Side-chain changes in a nanobody against a DUF3795 domain-containing protein

The target, a DUF3795 domain-containing protein from Candidatus Thorarchaeota: MTESTIAYCGLDCATCPAHLAWKNDDDKLRKKQAAEWGSPDYPITAEEINCVGCKVDAEPKFKFCAACGVKSCASERGVETCAHCDDYGCDTLEGWLQQAGDELRQKLEKMRAAL

The starting nanobody, numbered sequentially along the chain: QVQLQESGGGLVQAGGSLRLSCAVSGSISNFPELGWYRQAPGKQREFVASIISEGYIDYRDSVKGRFTISRDNAKNTVYLQMNSLKPEDTAVYYCNAVRLINLPNMEYIVYWGQGTQVTVSS

Co-folded model of the target and the binder:
Amino acid sequence: MTESTIAYCGLDCATCPAHLAWKNDDDKLRKKQAAEWGSPDYPITAEEINCVGCKVDAEPKFKFCAACGVKSCASERGVETCAHCDDYGCDTLEGWLQQAGDELRQKLEKMRAAL
Amino acid sequence: QVQLQESGGGLVQAGGSLRLSCAVSGSISNFPELGWYRQAPGKQREFVASIISEGYIDYRDSVKGRFTISRDNAKNTVYLQMNSLKPEDTAVYYCNAVRLINLPNMEYIVYWGQGTQVTVSS
Repeated sequence: MTESTIAYCGLDCATCPAHLAWKNDDDKLRKKQAAEWGSPDYPITAEEINCVGCKVDAEPKFKFCAACGVKSCASERGVETCAHCDDYGCDTLEGWLQQAGDELRQKLEKMRAAL
Repeated sequence: QVQLQESGGGLVQAGGSLRLSCAVSGSISNFPELGWYRQAPGKQREFVASIISEGYIDYRDSVKGRFTISRDNAKNTVYLQMNSLKPEDTAVYYCNAVRLINLPNMEYIVYWGQGTQVTVSS
């Protein structure tokens, strides 16, 4: 289960609160995480803390997973992750990594080097 | 720093239309979510519409079917087309942009524009 939950961009859905809340149908976690992720300037509802994971072609998904260009590209190409793609380092992935942070970039680099 | 500037507001008769624009300094592709909010006098600011990467869109129920949010990444602009306007739509309209700083911790910064007045006369 946990190894199969690695997203196309390298994030580990097994530790994602939105995935865990969906998997366990855990409304207490949903309320807690909505309060932690949200703010007065950016409210997040408990209902939004709900995600099957980016590799499942179904709802629900957290909104950044639902609308993710990396997910759309990688799933269309049929690759396991962006680290497995012949076009690694493309504009779509680079645009996402600039938002997602250096830790995720380093994880993908490590995954690709191990192939 | 990131700056957002709204335009396109004004006075319009009920049933009329307005198109708001929000120019974003720098590249709009750096903002996975952009949105419109509004605030009427004496009321709290309320959500109107949002658009995230790849065109995932949400609307406040009271404007669904009348308002359309869109983005033009080449022009670094987000739009709000407002049709069938009602006096209750009268407010200052603000655009915002959300920049993600760190996932999976959901760290972000929200940038706001200065606002543009929309007044709908009956």

Nothing here is measured in the lab; every structure and every outcome is a computed prediction.

The first design, E33->L/M106->L, is predicted to bind worse than the start. In CDR1, E33 hydrogen-bonds to the target's Y42 and forms a salt bridge with its K63, neither of which leucine can do. In CDR3, M106 lies against the target's W37, F62 and F64, aromatics that a branched leucine may fit less well. The variant cannot be placed reliably, and either change could be responsible.

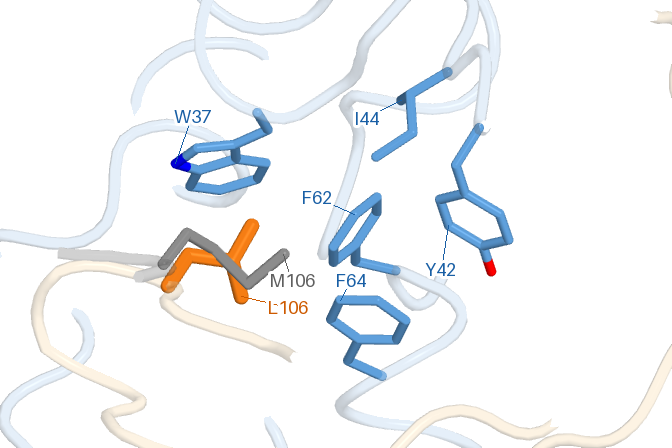
M106->L beside target W37, F62 and F64, with the old side chain gray, the new one orange and target residues blue. Each close-up shows one of several predicted models, with close polar atoms joined by dashes; the text counts only contacts that most of the models share.

With E54->N/Y108->H, the nanobody is predicted to bind far worse. E54 in CDR2 has no consistent partner, whereas Y108 in CDR3 rests against the target's W37 and Y42 and hydrogen-bonds to S39 and the nearby backbone. I suspect the shorter histidine, but the changes come together and the pose is uncertain.

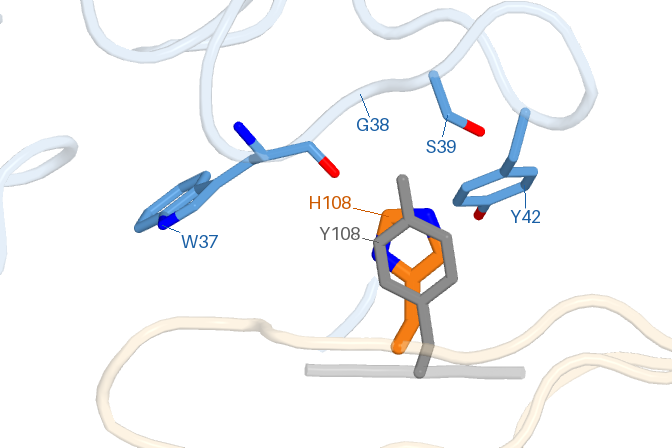
Y108->H with target W37, G38, S39 and Y42.

S53->T is predicted to be tolerated, with no real change. Serine and threonine both just graze the target's A67, so the added methyl in CDR2 seems to have little to do.

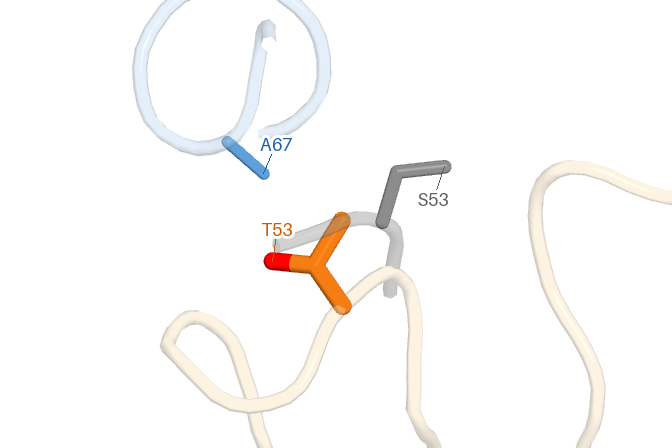
S53->T next to target A67.

Y108->S is predicted to be damaging. Serine still hydrogen-bonds to the target's S39 and W37 backbone, but the ring's packing against W37 and Y42 is gone. The binder's M106 also leaves target F62 and F64, and a backbone hydrogen bond with target Q99 passes from S29 to N102. A hydroxyl alone apparently cannot replace the tyrosine.

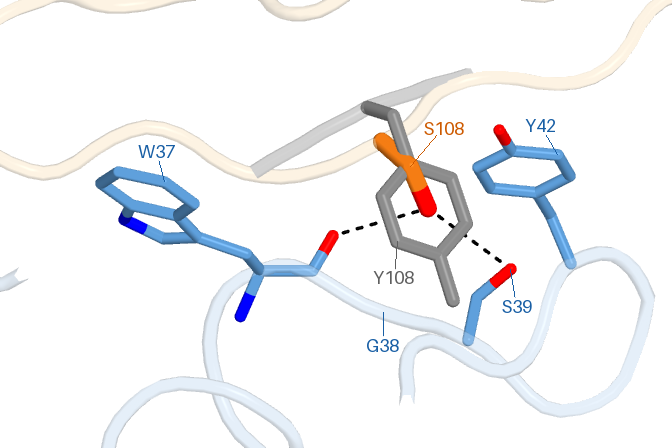
Y108->S near target W37, S39 and Y42, with the old binder laid onto the new pose.

L100->A/M106->K is predicted to bind far worse. Both original CDR3 side chains touch the target's F64. Alanine withdraws nonpolar surface, and lysine brings a charge to an aromatic patch. Either could be costly, and there is no dependable structure to tell them apart.

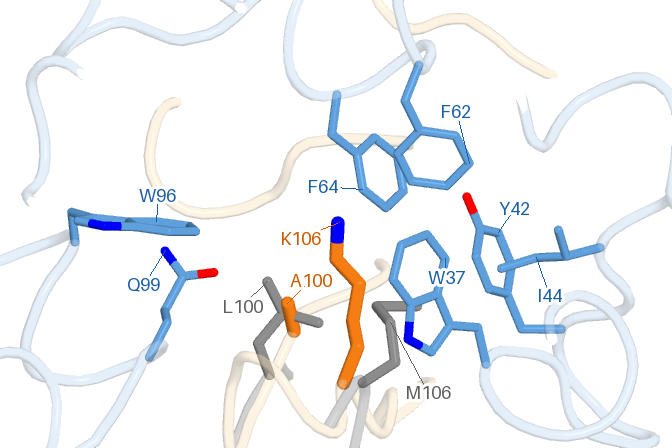
L100->A and M106->K among target residues including W37, F62 and F64.

Predicted binding is about the same with N105->S. This CDR3 position only brushes the target's W37 before and after, so there is little to lose.

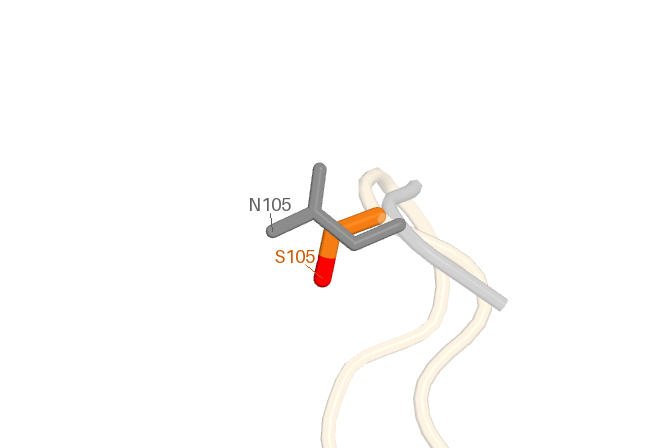
N105->S, with no target residue close enough to draw.

E107->D is also predicted to be tolerated. Neither acid makes a lasting target contact from this spot in CDR3. Elsewhere the binder's S29, R45 and V110 let go of target Q99, D41 and Y42 respectively, at no evident cost.

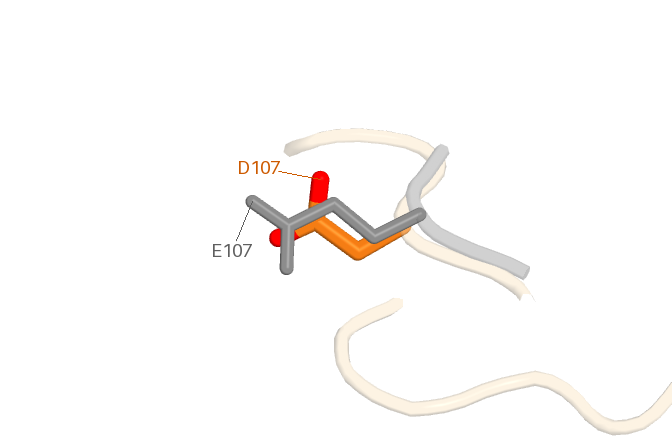
E107->D, with no target residue near enough to show.

The pair N105->L/Y108->W is predicted to be very damaging, and the binder no longer settles into a credible pose. N105 contributes little, but tryptophan at 108 lacks the tyrosine hydroxyl and needs more room beside the target's W37 and Y42.

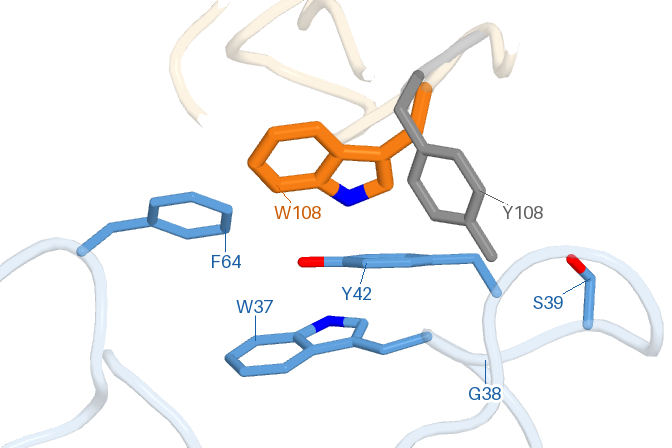
Y108->W near target W37, S39 and Y42, with the variant laid onto the earlier design's pose.

On its own, N105->L leaves predicted binding essentially unchanged. Leucine skims the target's W37 as asparagine does, although the binder's Y108 loses its packing against that ring. This points to Y108->W as the likely problem in the previous design.

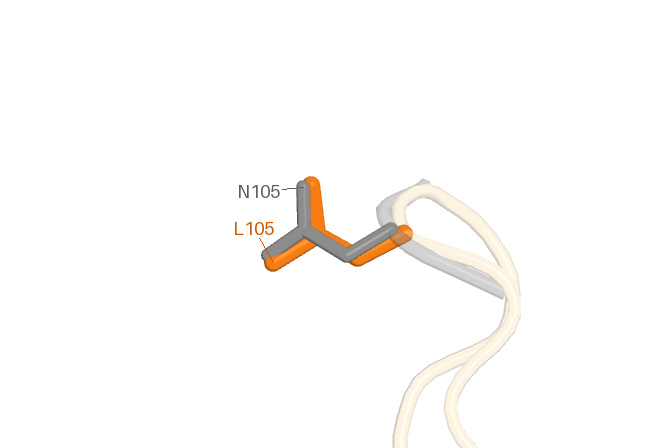
N105->L, with no target residue within drawing range.

P104->I is predicted to bind better and becomes the running best, replacing the start. Proline in CDR3 touches the target's loop residue L11, while isoleucine lies against the target's helical E103 and L104. A larger nonpolar side chain plausibly covers this surface better, and removing the proline may let the loop adjust.

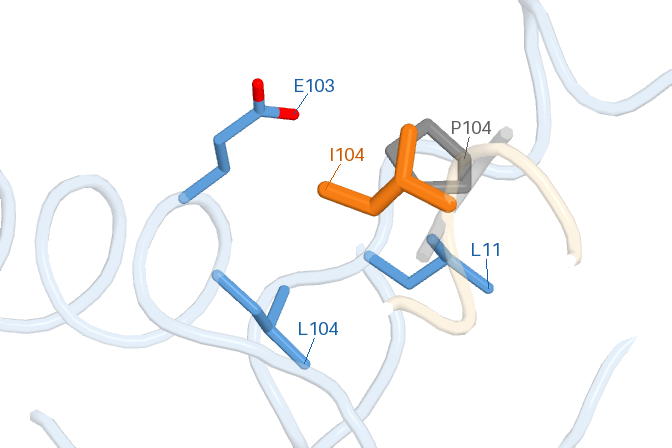
P104->I with target L11, E103 and L104.

Adding N105->P is predicted to be neutral. Faint contacts with the target's W37 and E103 disappear, the binder's I104 shifts from target E103 and L104 to L11 and C16, and Y108 loses a hydrogen bond to the target's S39 backbone. The isoleucine seems to have more than one acceptable seat. N105 stays.

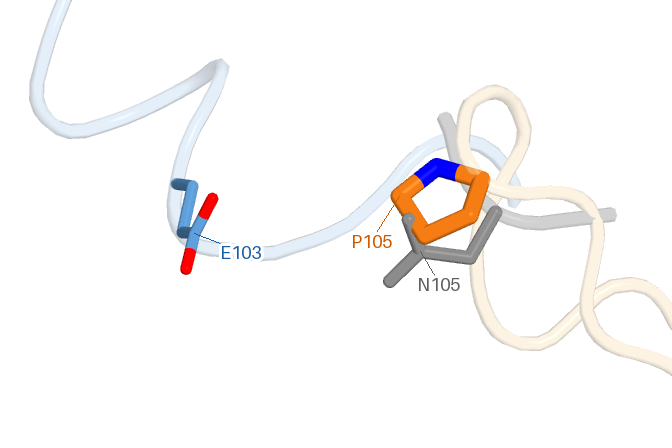
N105->P near target E103.

L103->Y/Y108->W is predicted to bind far worse than the running best. In CDR3, L103 nestles against the target's F64, W96 and A100, with a backbone hydrogen bond to A100. No trustworthy pose emerges. Tyrosine may be too bulky or polar there, but the already suspect tryptophan could explain the loss by itself.

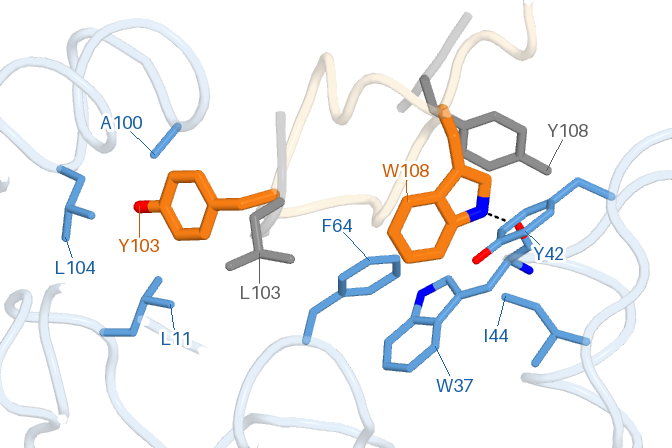
L103->Y and Y108->W with target residues including W37, Y42, F64 and A100.

Y56->F/N102->T is predicted to be advantageous, and both changes join the running best. In CDR2, phenylalanine covers the target's A66 and A67 just as tyrosine does. In CDR3, threonine turns a glancing contact into packing and a hydrogen bond with the target's E103. The binder's L103 and I104 also reach target L11, while Y108 gives up its bond to the target's S39 backbone. The threonine is the more visible explanation, but neither change is tested alone.

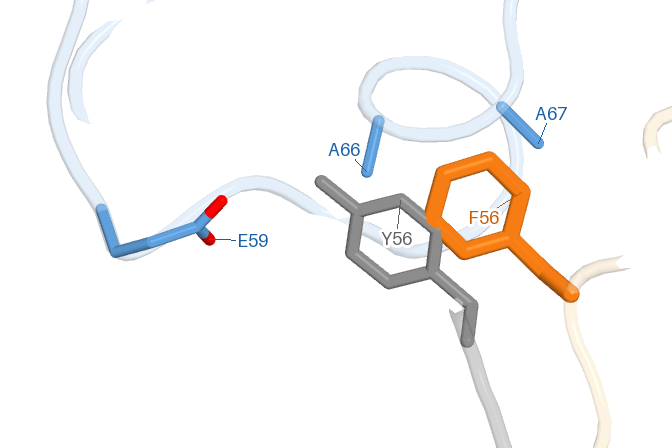
Y56->F with target E59, A66 and A67.

For S53->Y/L100->T, the prediction is much worse binding, with no well-defined complex. S53 has no regular partner, and a large ring there might crowd the interface. L100 sits against the target's F64 and Q99, which a short, polar threonine would probably cover poorly.

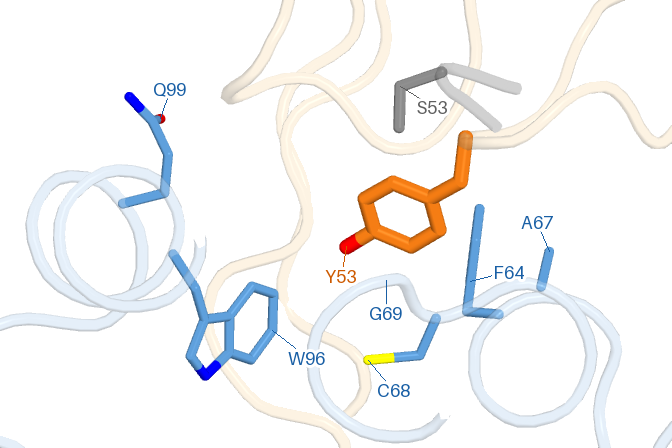
S53->Y near target F64, A67, W96 and Q99.

P32->T/E33->Y in CDR1 is predicted to be severely damaging. P32 leans on the target's F64 and Q99 and may stiffen its own loop, and tyrosine cannot keep E33's salt bridge to target K63. As in the first design, E33 is replaced alongside another contact residue and the pose is unresolved, so its own share is unknown.

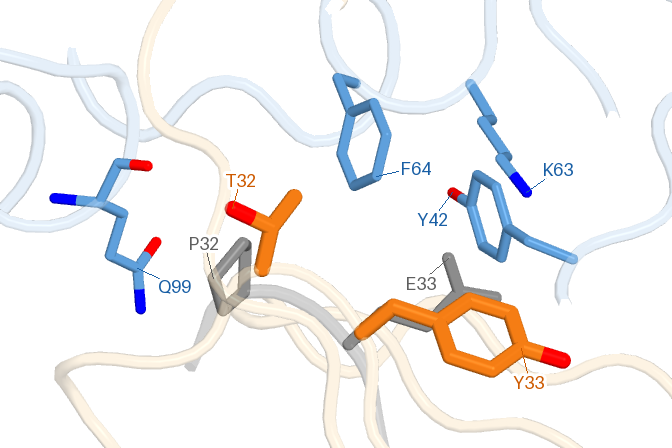
P32->T and E33->Y near target Y42, K63, F64 and Q99, with the variant laid onto the earlier design's pose.

L103->F is predicted to bind worse. The ring keeps leucine's partners, the target's L11, F64, W96 and A100, and adds F62 and C65. However, the backbone hydrogen bond to A100 goes, as does the bond from the binder's T102 to target E103. The extra bulk probably nudges CDR3 out of position, so touching more of the target does not help.

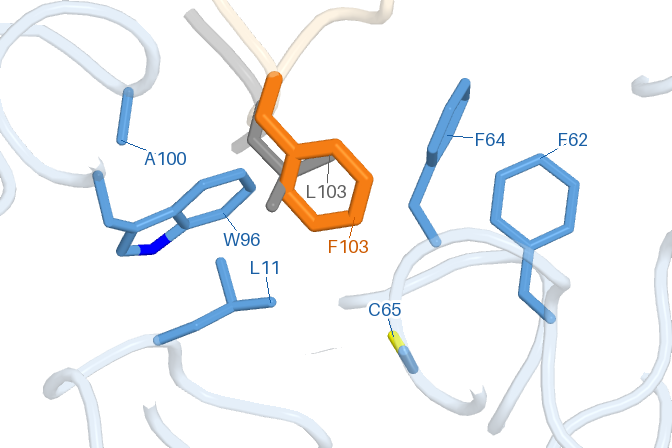
L103->F with target L11, F62, F64, C65, W96 and A100.

E54->Y/V110->A is predicted to bind far worse, and its placement is unreliable. E54 has no settled contact, and V110 in CDR3 now only grazes the target's D41 and Y42, so the contacts do not explain the loss. Both designs that replace E54 fare very badly, though neither isolates it.

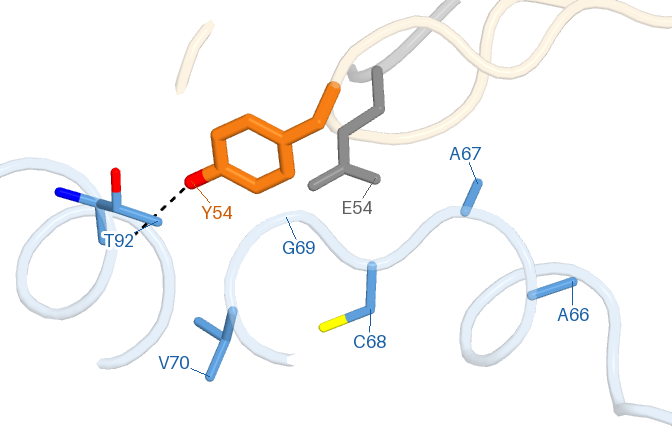
E54->Y near target residues including A66, A67 and V70.

With N30->Q/N105->R, the nanobody is predicted to bind better, and this becomes the running best. Glutamine in CDR1 stays peripheral, brushing the target's Q99 as well as Q98. Arginine forms a salt bridge with the target's E103, where asparagine only skims W37. Serine, leucine and proline at 105 make no difference, so a long, positive side chain is a plausible source of the gain, though Q30 may contribute.

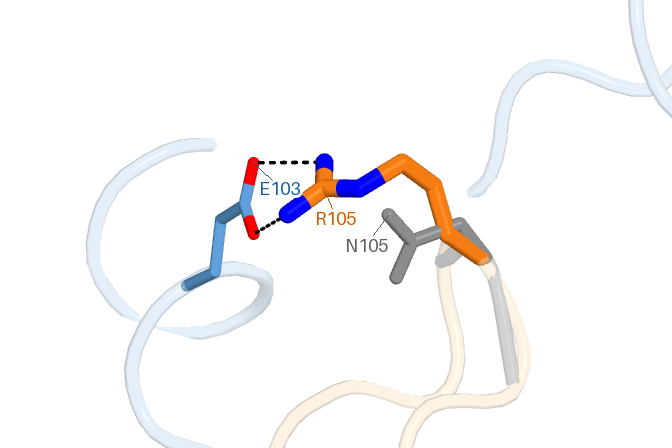
N105->R with target E103.

T102->Q/I104->K is predicted to be strongly damaging. Glutamine preserves the hydrogen bond to the target's E103, but lysine keeps only L11 and loses isoleucine's contacts with target E103 and L104. A charge beside these leucines is the likelier culprit, although the two changes are not separated.

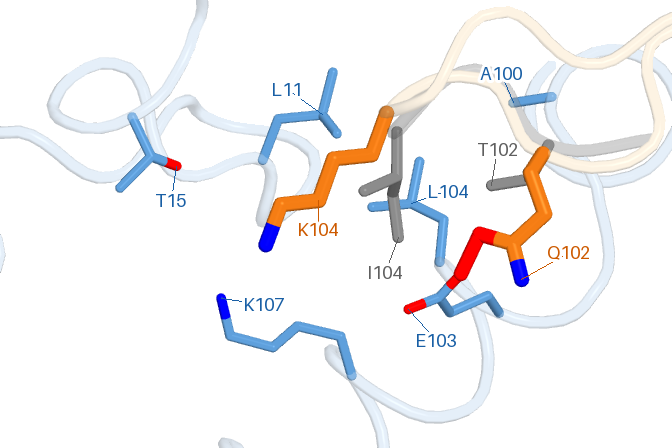
T102->Q and I104->K with target residues including L11, E103, L104 and K107.

The best design overall carries N30->Q/Y56->F/N102->T/P104->I/N105->R. It is predicted to bind far better than the start, with a confidently modelled interface.

Its sequence is: QVQLQESGGGLVQAGGSLRLSCAVSGSISQFPELGWYRQAPGKQREFVASIISEGFIDYRDSVKGRFTISRDNAKNTVYLQMNSLKPEDTAVYYCNAVRLITLIRMEYIVYWGQGTQVTVSS

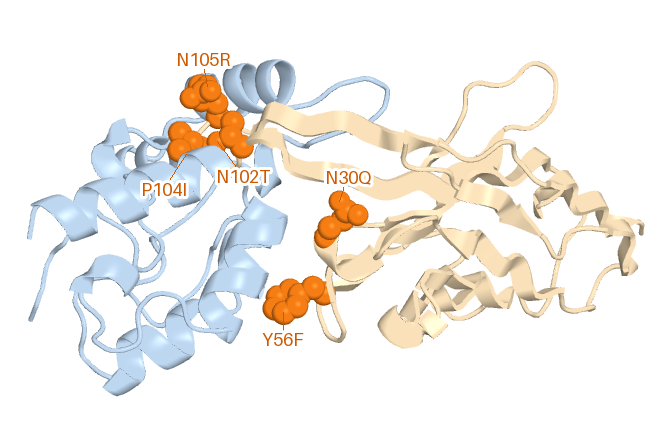
The final complex, with the target pale blue, the binder pale orange and side chains that differ from the start as orange spheres.

The predictions favor a binder that surrounds the target's F64 with moderately sized nonpolar side chains: P32, I52, L100, L103 and M106. Among these, L103 has the clearest evidence, with leucine preferred to phenylalanine. Tyrosine is favored at binder position 108, where it combines packing against target W37 and Y42 with hydrogen bonding around S39. The best design also keeps E33 paired with target K63 and Y42, an aromatic at 56 over target A66 and A67, and the untested framework residues R45 and W112 against target D41.

The predicted gains gather around the target's E103 and L104, which appear to suit isoleucine at binder position 104, a hydrogen-bonding threonine at 102 and arginine at 105. Only the isoleucine's benefit is shown in isolation. Conservative changes at binder positions 53 and 107 make little difference. The predictions argue against a large ring at 103 and against shrinking or enlarging Y108. More tentatively, since the evidence comes from paired changes, they disfavor lysine at 104 or 106, a shorter side chain at 100, and replacing P32, E33 or E54.